# Side-chain replacements in a nanobody against an SCP2 domain-containing protein

The target was an SCP2 domain-containing protein from Actinomycetes.

Target sequence: MTERFEAGSEQWMSALREVVEETLKGVDVTGVQVAFYEEYLNPPAHLLAHGETTLTWHVEIGEKAVAIGPGRVADPTFWIEADYEGVLRLVRALSTDPALPEIVRDLETKGRLRSFGDRSKLPPRIAAALVTMHDEIAKRTK

Starting nanobody, numbered sequentially: QVQLVESGGGLVQAGGSLRLSCAASGSVSSINFMGWYRQAPGKQRELVAAINSGGSIYYADSVKGRFTLSRDNAKNTVYLQMNSLKPEDTAVYYCNVNGGYAYWGQGTQVTVSS

Backbone model:
């Protein structure tokens, strides 16, 4: 997959769904109950659904099903709020990018990235899958 | 800022052992995941073993029974004891920590000769 899409576009969301589904095919989800969302503030107007002011998407990973969709999820394991322009720096970066820690620190100190919830109990195989998903979607992001 | 110091790689004959170490320092209060990945030439980086803050450990099927991951919480350090090494274990081994964002070590070469 070499084609790249604007973060938050319908095509990008379709790419994200494919990435999530493909990454989890080889992962044992027995007993897993993980949900998270990312909420992007101040996105370009053309990315907003009617009546919405943020660009928000969620992932739910469970033993019976994986779901990806728009909006927040109830009882998330963790979530982030970020300025759209600022978060693009993260979404485009591979997890191996040496600039990544500096980008994160800069965004956090300026209040452009905030993280919530508790990742400490994520099964290691799920935590690793999230890194893989990040890298795969980064390759498909303009 | 998180800093990772890896050590313990090298050249070893098949059947031998190596012990890898990864110490994390800096702003480490929120580390949720520590572990080891490896990347062989021409292959994608793969997860080998990892531990979360709750103590749950994962091993890849290819290393179960041969590799042992342990952690010293006081030092924010993980150790990978690699026994019964095979030529297929030849790779660059990378330490990874994830406190919400991934941090990677520089990598240490492990070469297993037949």
């Amino acid at each position: 997959m070499t084609e790249r899409f604007e973060a938050g576009s319908e095509q990008w969301m379709s790419a994200l769904r494919e990435v999530v589904e493909e990454t989890l095919k080889g992962v044992d989800v027995t007993g897993v109950q993980v949900a998270f969302y990312e909420e992007y503030l101040n996105p370009p107007a053309h990315l907003l659904a009617h009546g919405e002011t943020t660009l928000t998407w969620h992932v739910e990973i469970g033993e019976k099903a994986v779901a990806i969709g728009p909006g927040r999820v109830a009882d998330p394991t963790f979530w982030i709020e970020a300025d759209y322009e600022g978060v693009l720096r993260l979404v485009r970066a591979l997890s191996t990018d040496p600039a990544l820690p500096e980008i994160v620190r800069d965004l956090e100190t300026k209040g452009r990235l905030r993280s919530f919830g508790d990742r400490s109990k994520l099964p290691p195989r799920i935590a690793a899958a999230l890194v893989t998903m990040h890298d795969e979607i980064a390759k498909r992001t303009k | 800022q998180v800093q990772l110091v890896e050590s313990g790689g090298g050249l070893v004959q098949a059947g031998g052992s190596l012990r890898l170490s990864c110490a994390a320092s800096g702003s480490v209060s929120s580390i949720n995941f520590m572990g080891w990945y490896r990347q062989a030439p021409g292959k994608q980086r793969e997860l080998v073993a990892a531990i979360n803050s709750g103590g749950s450990i994962y091993y890849a099927d290819s290393v179960k029974g041969r590799f042992t991951l342990s952690r010293d919480n006081a030092k924010n350090t993980v150790y990978l004891q690699m026994n019964s090494l095979k030529p297929e274990d030849t790779a660059v081994y990378y330490c990874n920590v994830n406190g919400g964002y991934a941090y990677w070590g520089q990598g240490t070469q492990v070469t297993v000769s037949s």

All structures and binding outcomes were predicted from modelled target–binder complexes, not measured.

## 1. N52I

The binder's Asn52, in CDR2, hydrogen-bonded to the backbone of target Leu122 and rested against Pro124 in the same loop. With isoleucine there, the design ranked far worse and could not be placed reliably on the target. Isoleucine has no polar side-chain group, so losing that bond was the likely cause.

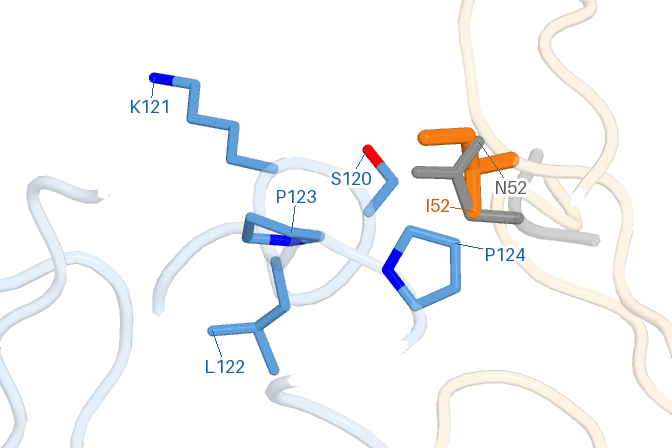
N52I near target Leu122 and Pro124, with the old side chain gray, the new one orange and target residues blue. Only one of the repeated predictions is pictured each time, with dashes for its possible hydrogen bonds; only those that persist from model to model count as bonds in the text.

## 2. A50F

Phenylalanine replaced Ala50, a CDR2 residue that only grazed target Pro124. The variant was a far poorer predicted binder. Its placement was uncertain, perhaps because there was no room for an aromatic ring.

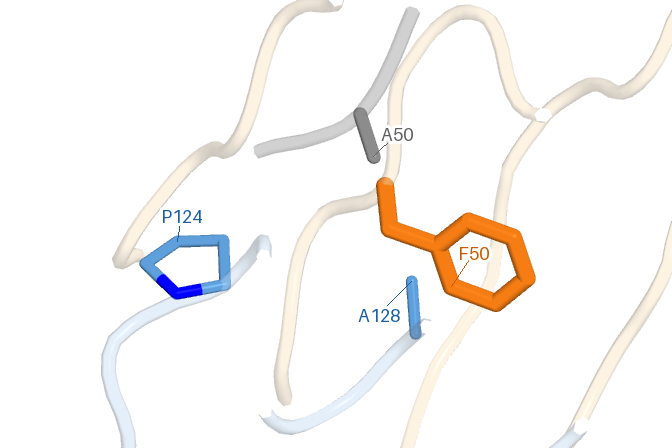
A50F beside target Pro124 and Ala128.

## 3. G100E

Gly100 of CDR3, in marginal contact with target Arg119, became glutamate. The ranking was essentially unchanged, and the replacement was not kept. Glu100 also only brushed Arg119, so the opposite charges apparently formed no useful salt bridge.

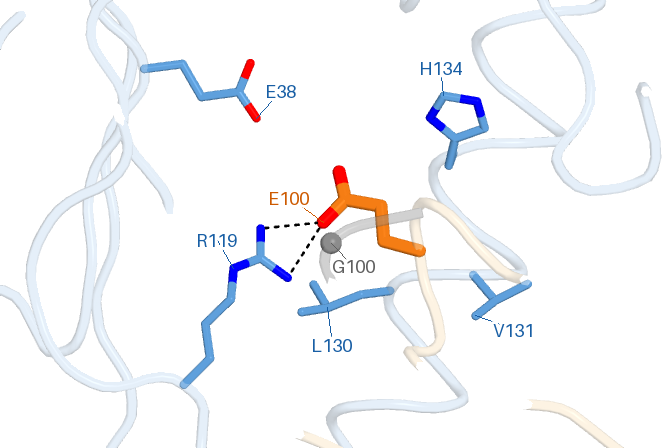
G100E near target Arg119 and Val131, with the old binder superimposed on the new pose.

## 4. F33V/N52L/S56D

This trial changed the binder's hydrogen-bonding Asn52 together with Phe33 of CDR1, which lay against target Pro124, Ala127 and Ala128, and Ser56 of CDR2, which touched Pro124. The combination was far inferior by the score and gave no dependable complex. Leucine would forfeit the Asn52 bond, as isoleucine had, but the three effects could not be separated.

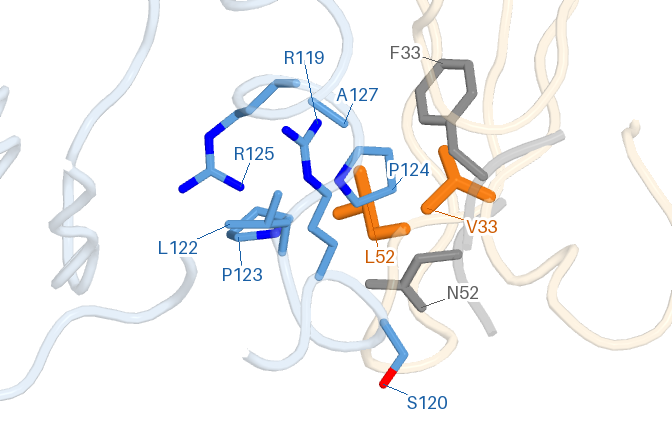
F33V/N52L near target Leu122, Pro124 and Ala127, with the variant overlaid on the earlier pose.

## 5. S56W

The binder's Ser56, against target Pro124, was next replaced alone, by tryptophan. The variant was predicted to bind far worse, and its orientation was unresolved. Although aromatic rings often stack well on proline, the indole may have been too bulky here.

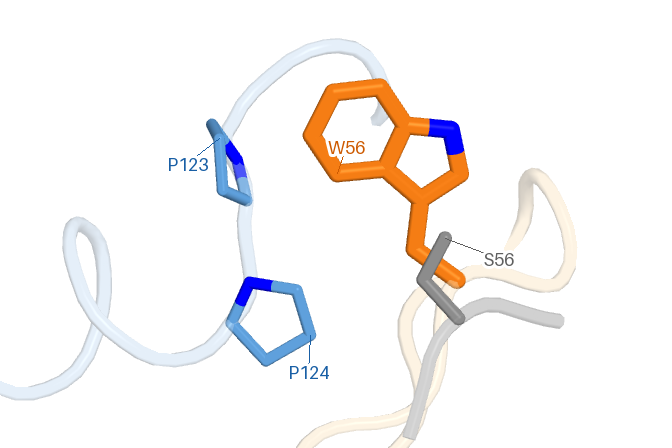
S56W beside target Pro123 and Pro124.

## 6. S53V

Valine replaced Ser53 of CDR2, which hydrogen-bonded to the backbone of target Ser120. The design ranked worse. No reliable binding geometry emerged; a branched, nonpolar side chain may have hindered the close approach of the two loops.

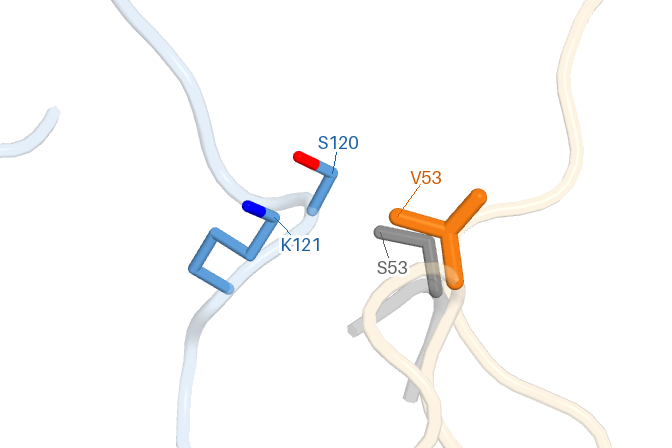
S53V beside target Ser120 and Lys121.

## 7. Y101V

Tyr101 of CDR3, which contacted target Val104 and Leu113, became valine. This variant was expected to be a far stronger binder and became the working design. Val101 kept the Val104 contact and exchanged Leu113 for target Leu100 and Pro101. A compact aliphatic group probably fitted this hydrophobic helical patch better than the long aromatic one.

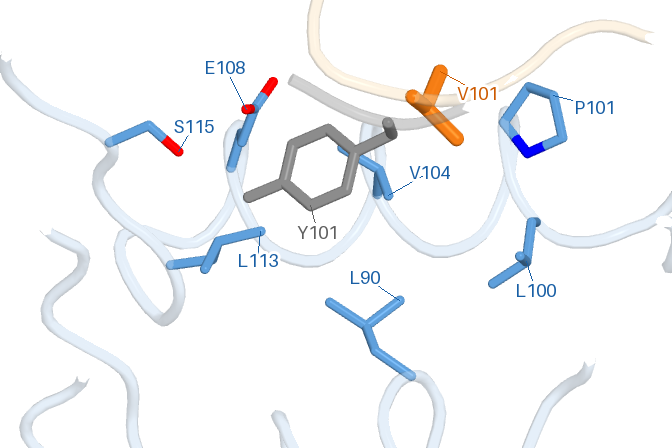
Y101V among target Leu100, Pro101, Val104 and Leu113.

## 8. Y103S

Serine replaced Tyr103, a CDR3 residue resting on target Pro101. Against the new working design, the variant was far inferior by the score. Ser103 made no persistent target contact, suggesting that it was too short to cover the proline.

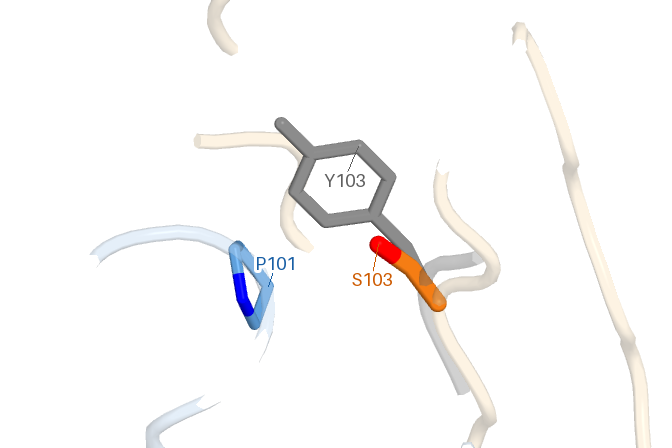
Y103S beside target Pro101.

## 9. I51P

Ile51 of CDR2, which scarcely reached target Pro124, was changed to proline. The design ranked far worse and had no well-defined placement. So slight a contact could hardly explain this. Proline, which lacks a backbone NH, may instead have distorted the strand leading to the binder's Asn52.

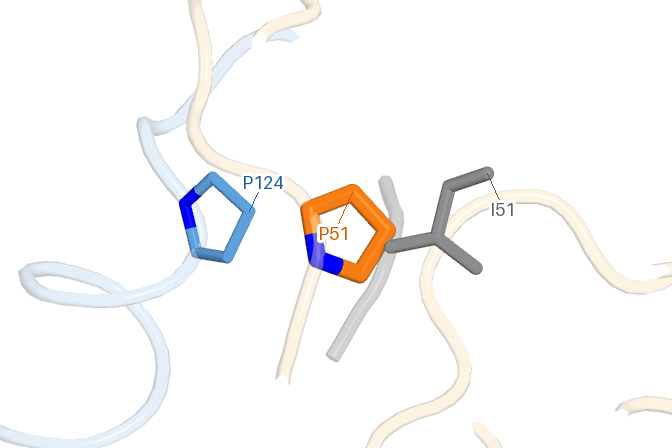
I51P near target Pro124, with the variant superimposed on the earlier pose.

## 10. F33G/N98K/G100N

Before these replacements, the binder's Phe33 lay against target Pro124 and Ala127. In CDR3, Asn98 only skimmed target Val131, and Gly100 had no lasting contact. The combination was a better predicted binder and was carried forward with Y101V.

Gly33 made no stable contact, but Lys98 lay against target Ala127 and Val131, and Asn100 hydrogen-bonded to target Glu108. The binder's Asn32 also gained a hydrogen bond to the backbone of target Ser120. Lysine's methylene chain may have used space vacated by the phenyl ring, although no replacement could be credited individually.

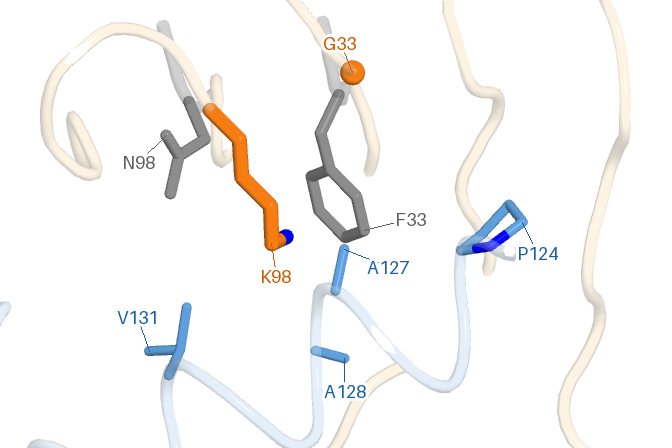
F33G/N98K near target Pro124, Ala127 and Val131.

## 11. Y58H

Histidine replaced Tyr58 of CDR2, which leaned on target Pro124 and Arg125 at the start of a helix. Predicted binding was far worse, and the modelled complex was unreliable. The smaller, more polar ring probably covered the proline and arginine less well.

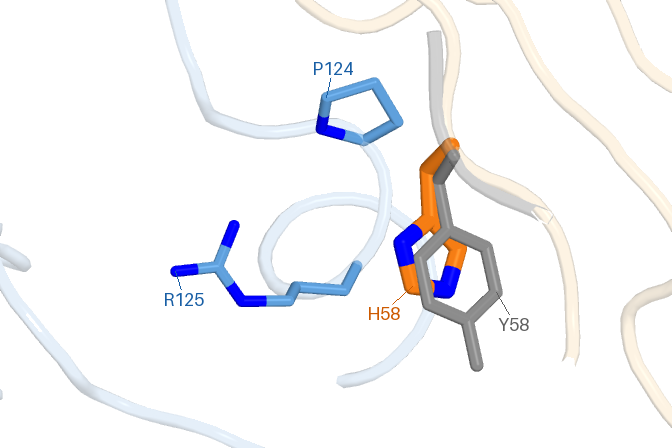
Y58H beside target Pro124 and Arg125, with the variant overlaid on the earlier pose.

## 12. G54L/Y58N/V101F

Three binder residues changed together: Gly54 of CDR2, which grazed target Ser120; Tyr58, on target Pro124 and Arg125; and Val101, on target Leu100, Pro101 and Val104. The result ranked far worse and could not be positioned with confidence. Losing the ring at 58 and restoring one at 101 were both plausible causes given earlier trials, while the effect of Leu54 remained unknown.

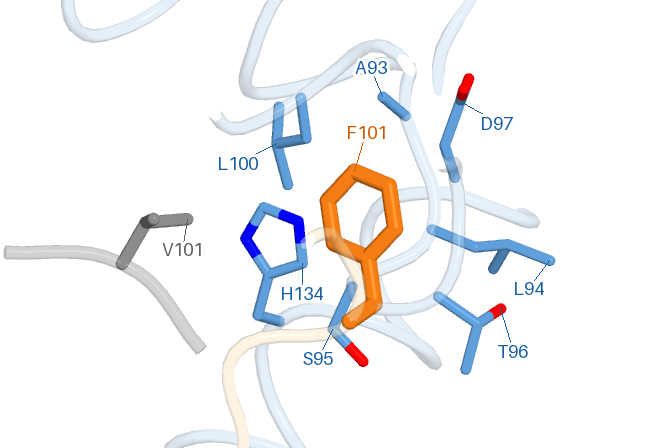
V101F near target Leu94, Ser95 and Leu100, with the variant placed on the earlier pose.

## 13. N32Y

Tyrosine replaced Asn32 of CDR1, which touched target Arg119 and Ser120 and hydrogen-bonded to the latter's backbone. The variant was superior by the score and became the working design. Tyr32 retained only the Arg119 contact. An aromatic face against arginine may have outweighed the lost bond, though the contacts alone did not explain the gain.

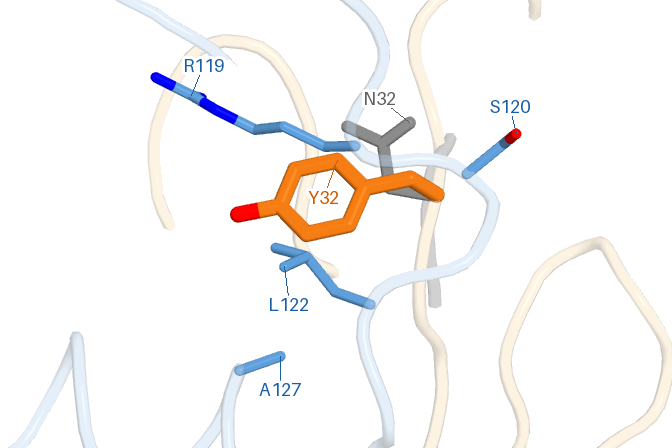
N32Y beside target Arg119 and Ser120.

## 14. Y103F

The binder's Tyr103, still on target Pro101, became phenylalanine, which differs only in lacking the hydroxyl. The design was expected to be a far weaker binder. Phe103 kept the proline contact, but the framework's Trp104 lost its hydrogen bond to the backbone of target Ser95. The hydroxyl may therefore have helped position this segment of the binder.

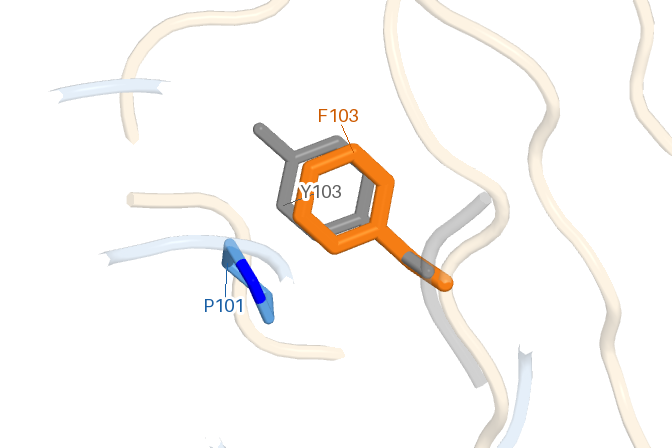
Y103F beside target Pro101.

## 15. N52K

Lysine replaced the binder's Asn52, which still bonded to the backbone of target Leu122 and touched Pro124. The variant ranked far worse, with no trustworthy arrangement of the complex. Lysine can donate hydrogen bonds, so this position probably depended on the short reach and geometry of the neutral amide.

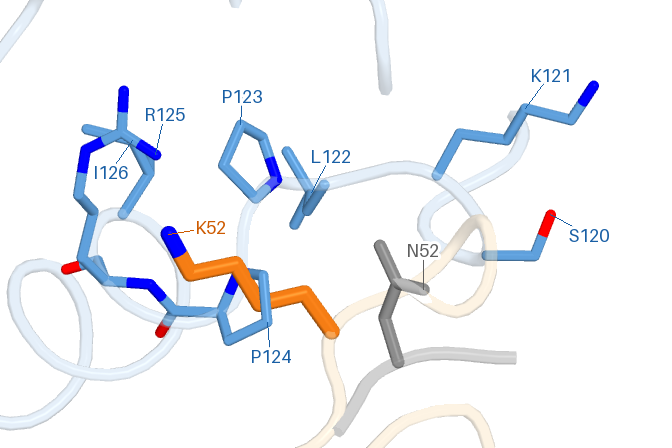
N52K near target Leu122 and Pro124, with the variant superimposed on the earlier pose.

## The resulting design and the target's preferences

The best design came from trial 13 and carried N32Y/F33G/N98K/G100N/Y101V. It was predicted to bind far better than the starting nanobody, with a confidently modelled interface.

Final sequence: QVQLVESGGGLVQAGGSLRLSCAASGSVSSIYGMGWYRQAPGKQRELVAAINSGGSIYYADSVKGRFTLSRDNAKNTVYLQMNSLKPEDTAVYYCNVKGNVAYWGQGTQVTVSS

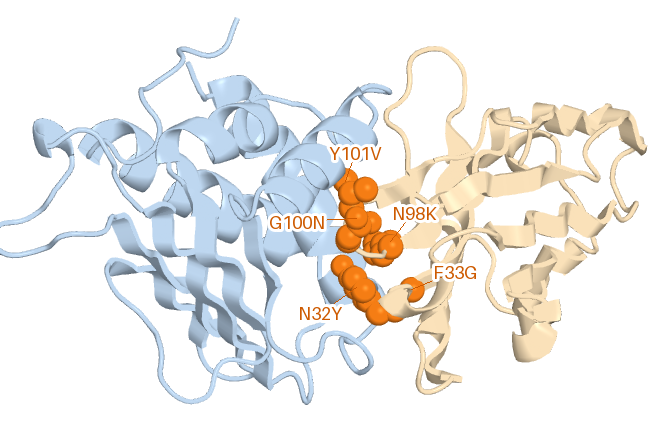
The final complex, with the target pale blue, the binder pale orange and side chains differing from the start as orange spheres.

Along the target's Arg119–Pro123 loop and the following helix, the predictions favored small polar binder residues facing the backbone: Asn52 bonded to Leu122, and Ser53 to Ser120 through its own main chain. They favored tyrosines on either side, at 32 against Arg119 and at 58 against Pro124 and Arg125. Further along the helix, the binder's Leu47 and Lys98 covered the nonpolar Ala127, Ala128 and Val131.

On the target's Leu100–Glu108 helix, a compact valine at binder position 101 gave the largest gain, and position 103 favored tyrosine with its hydroxyl intact. The binder's Asn100 supplied a polar partner for Glu108, but was supported only as a set with Gly33 and Lys98. Two framework residues that were never varied also made hydrogen bonds, Trp104 to target Ser95 and Gln1 to target Glu102.

Within the binder, the predictions argued against replacing Asn52, Tyr58 or Tyr103, and against bulky rings at 50, 56 or 101, proline at 51 and valine at 53.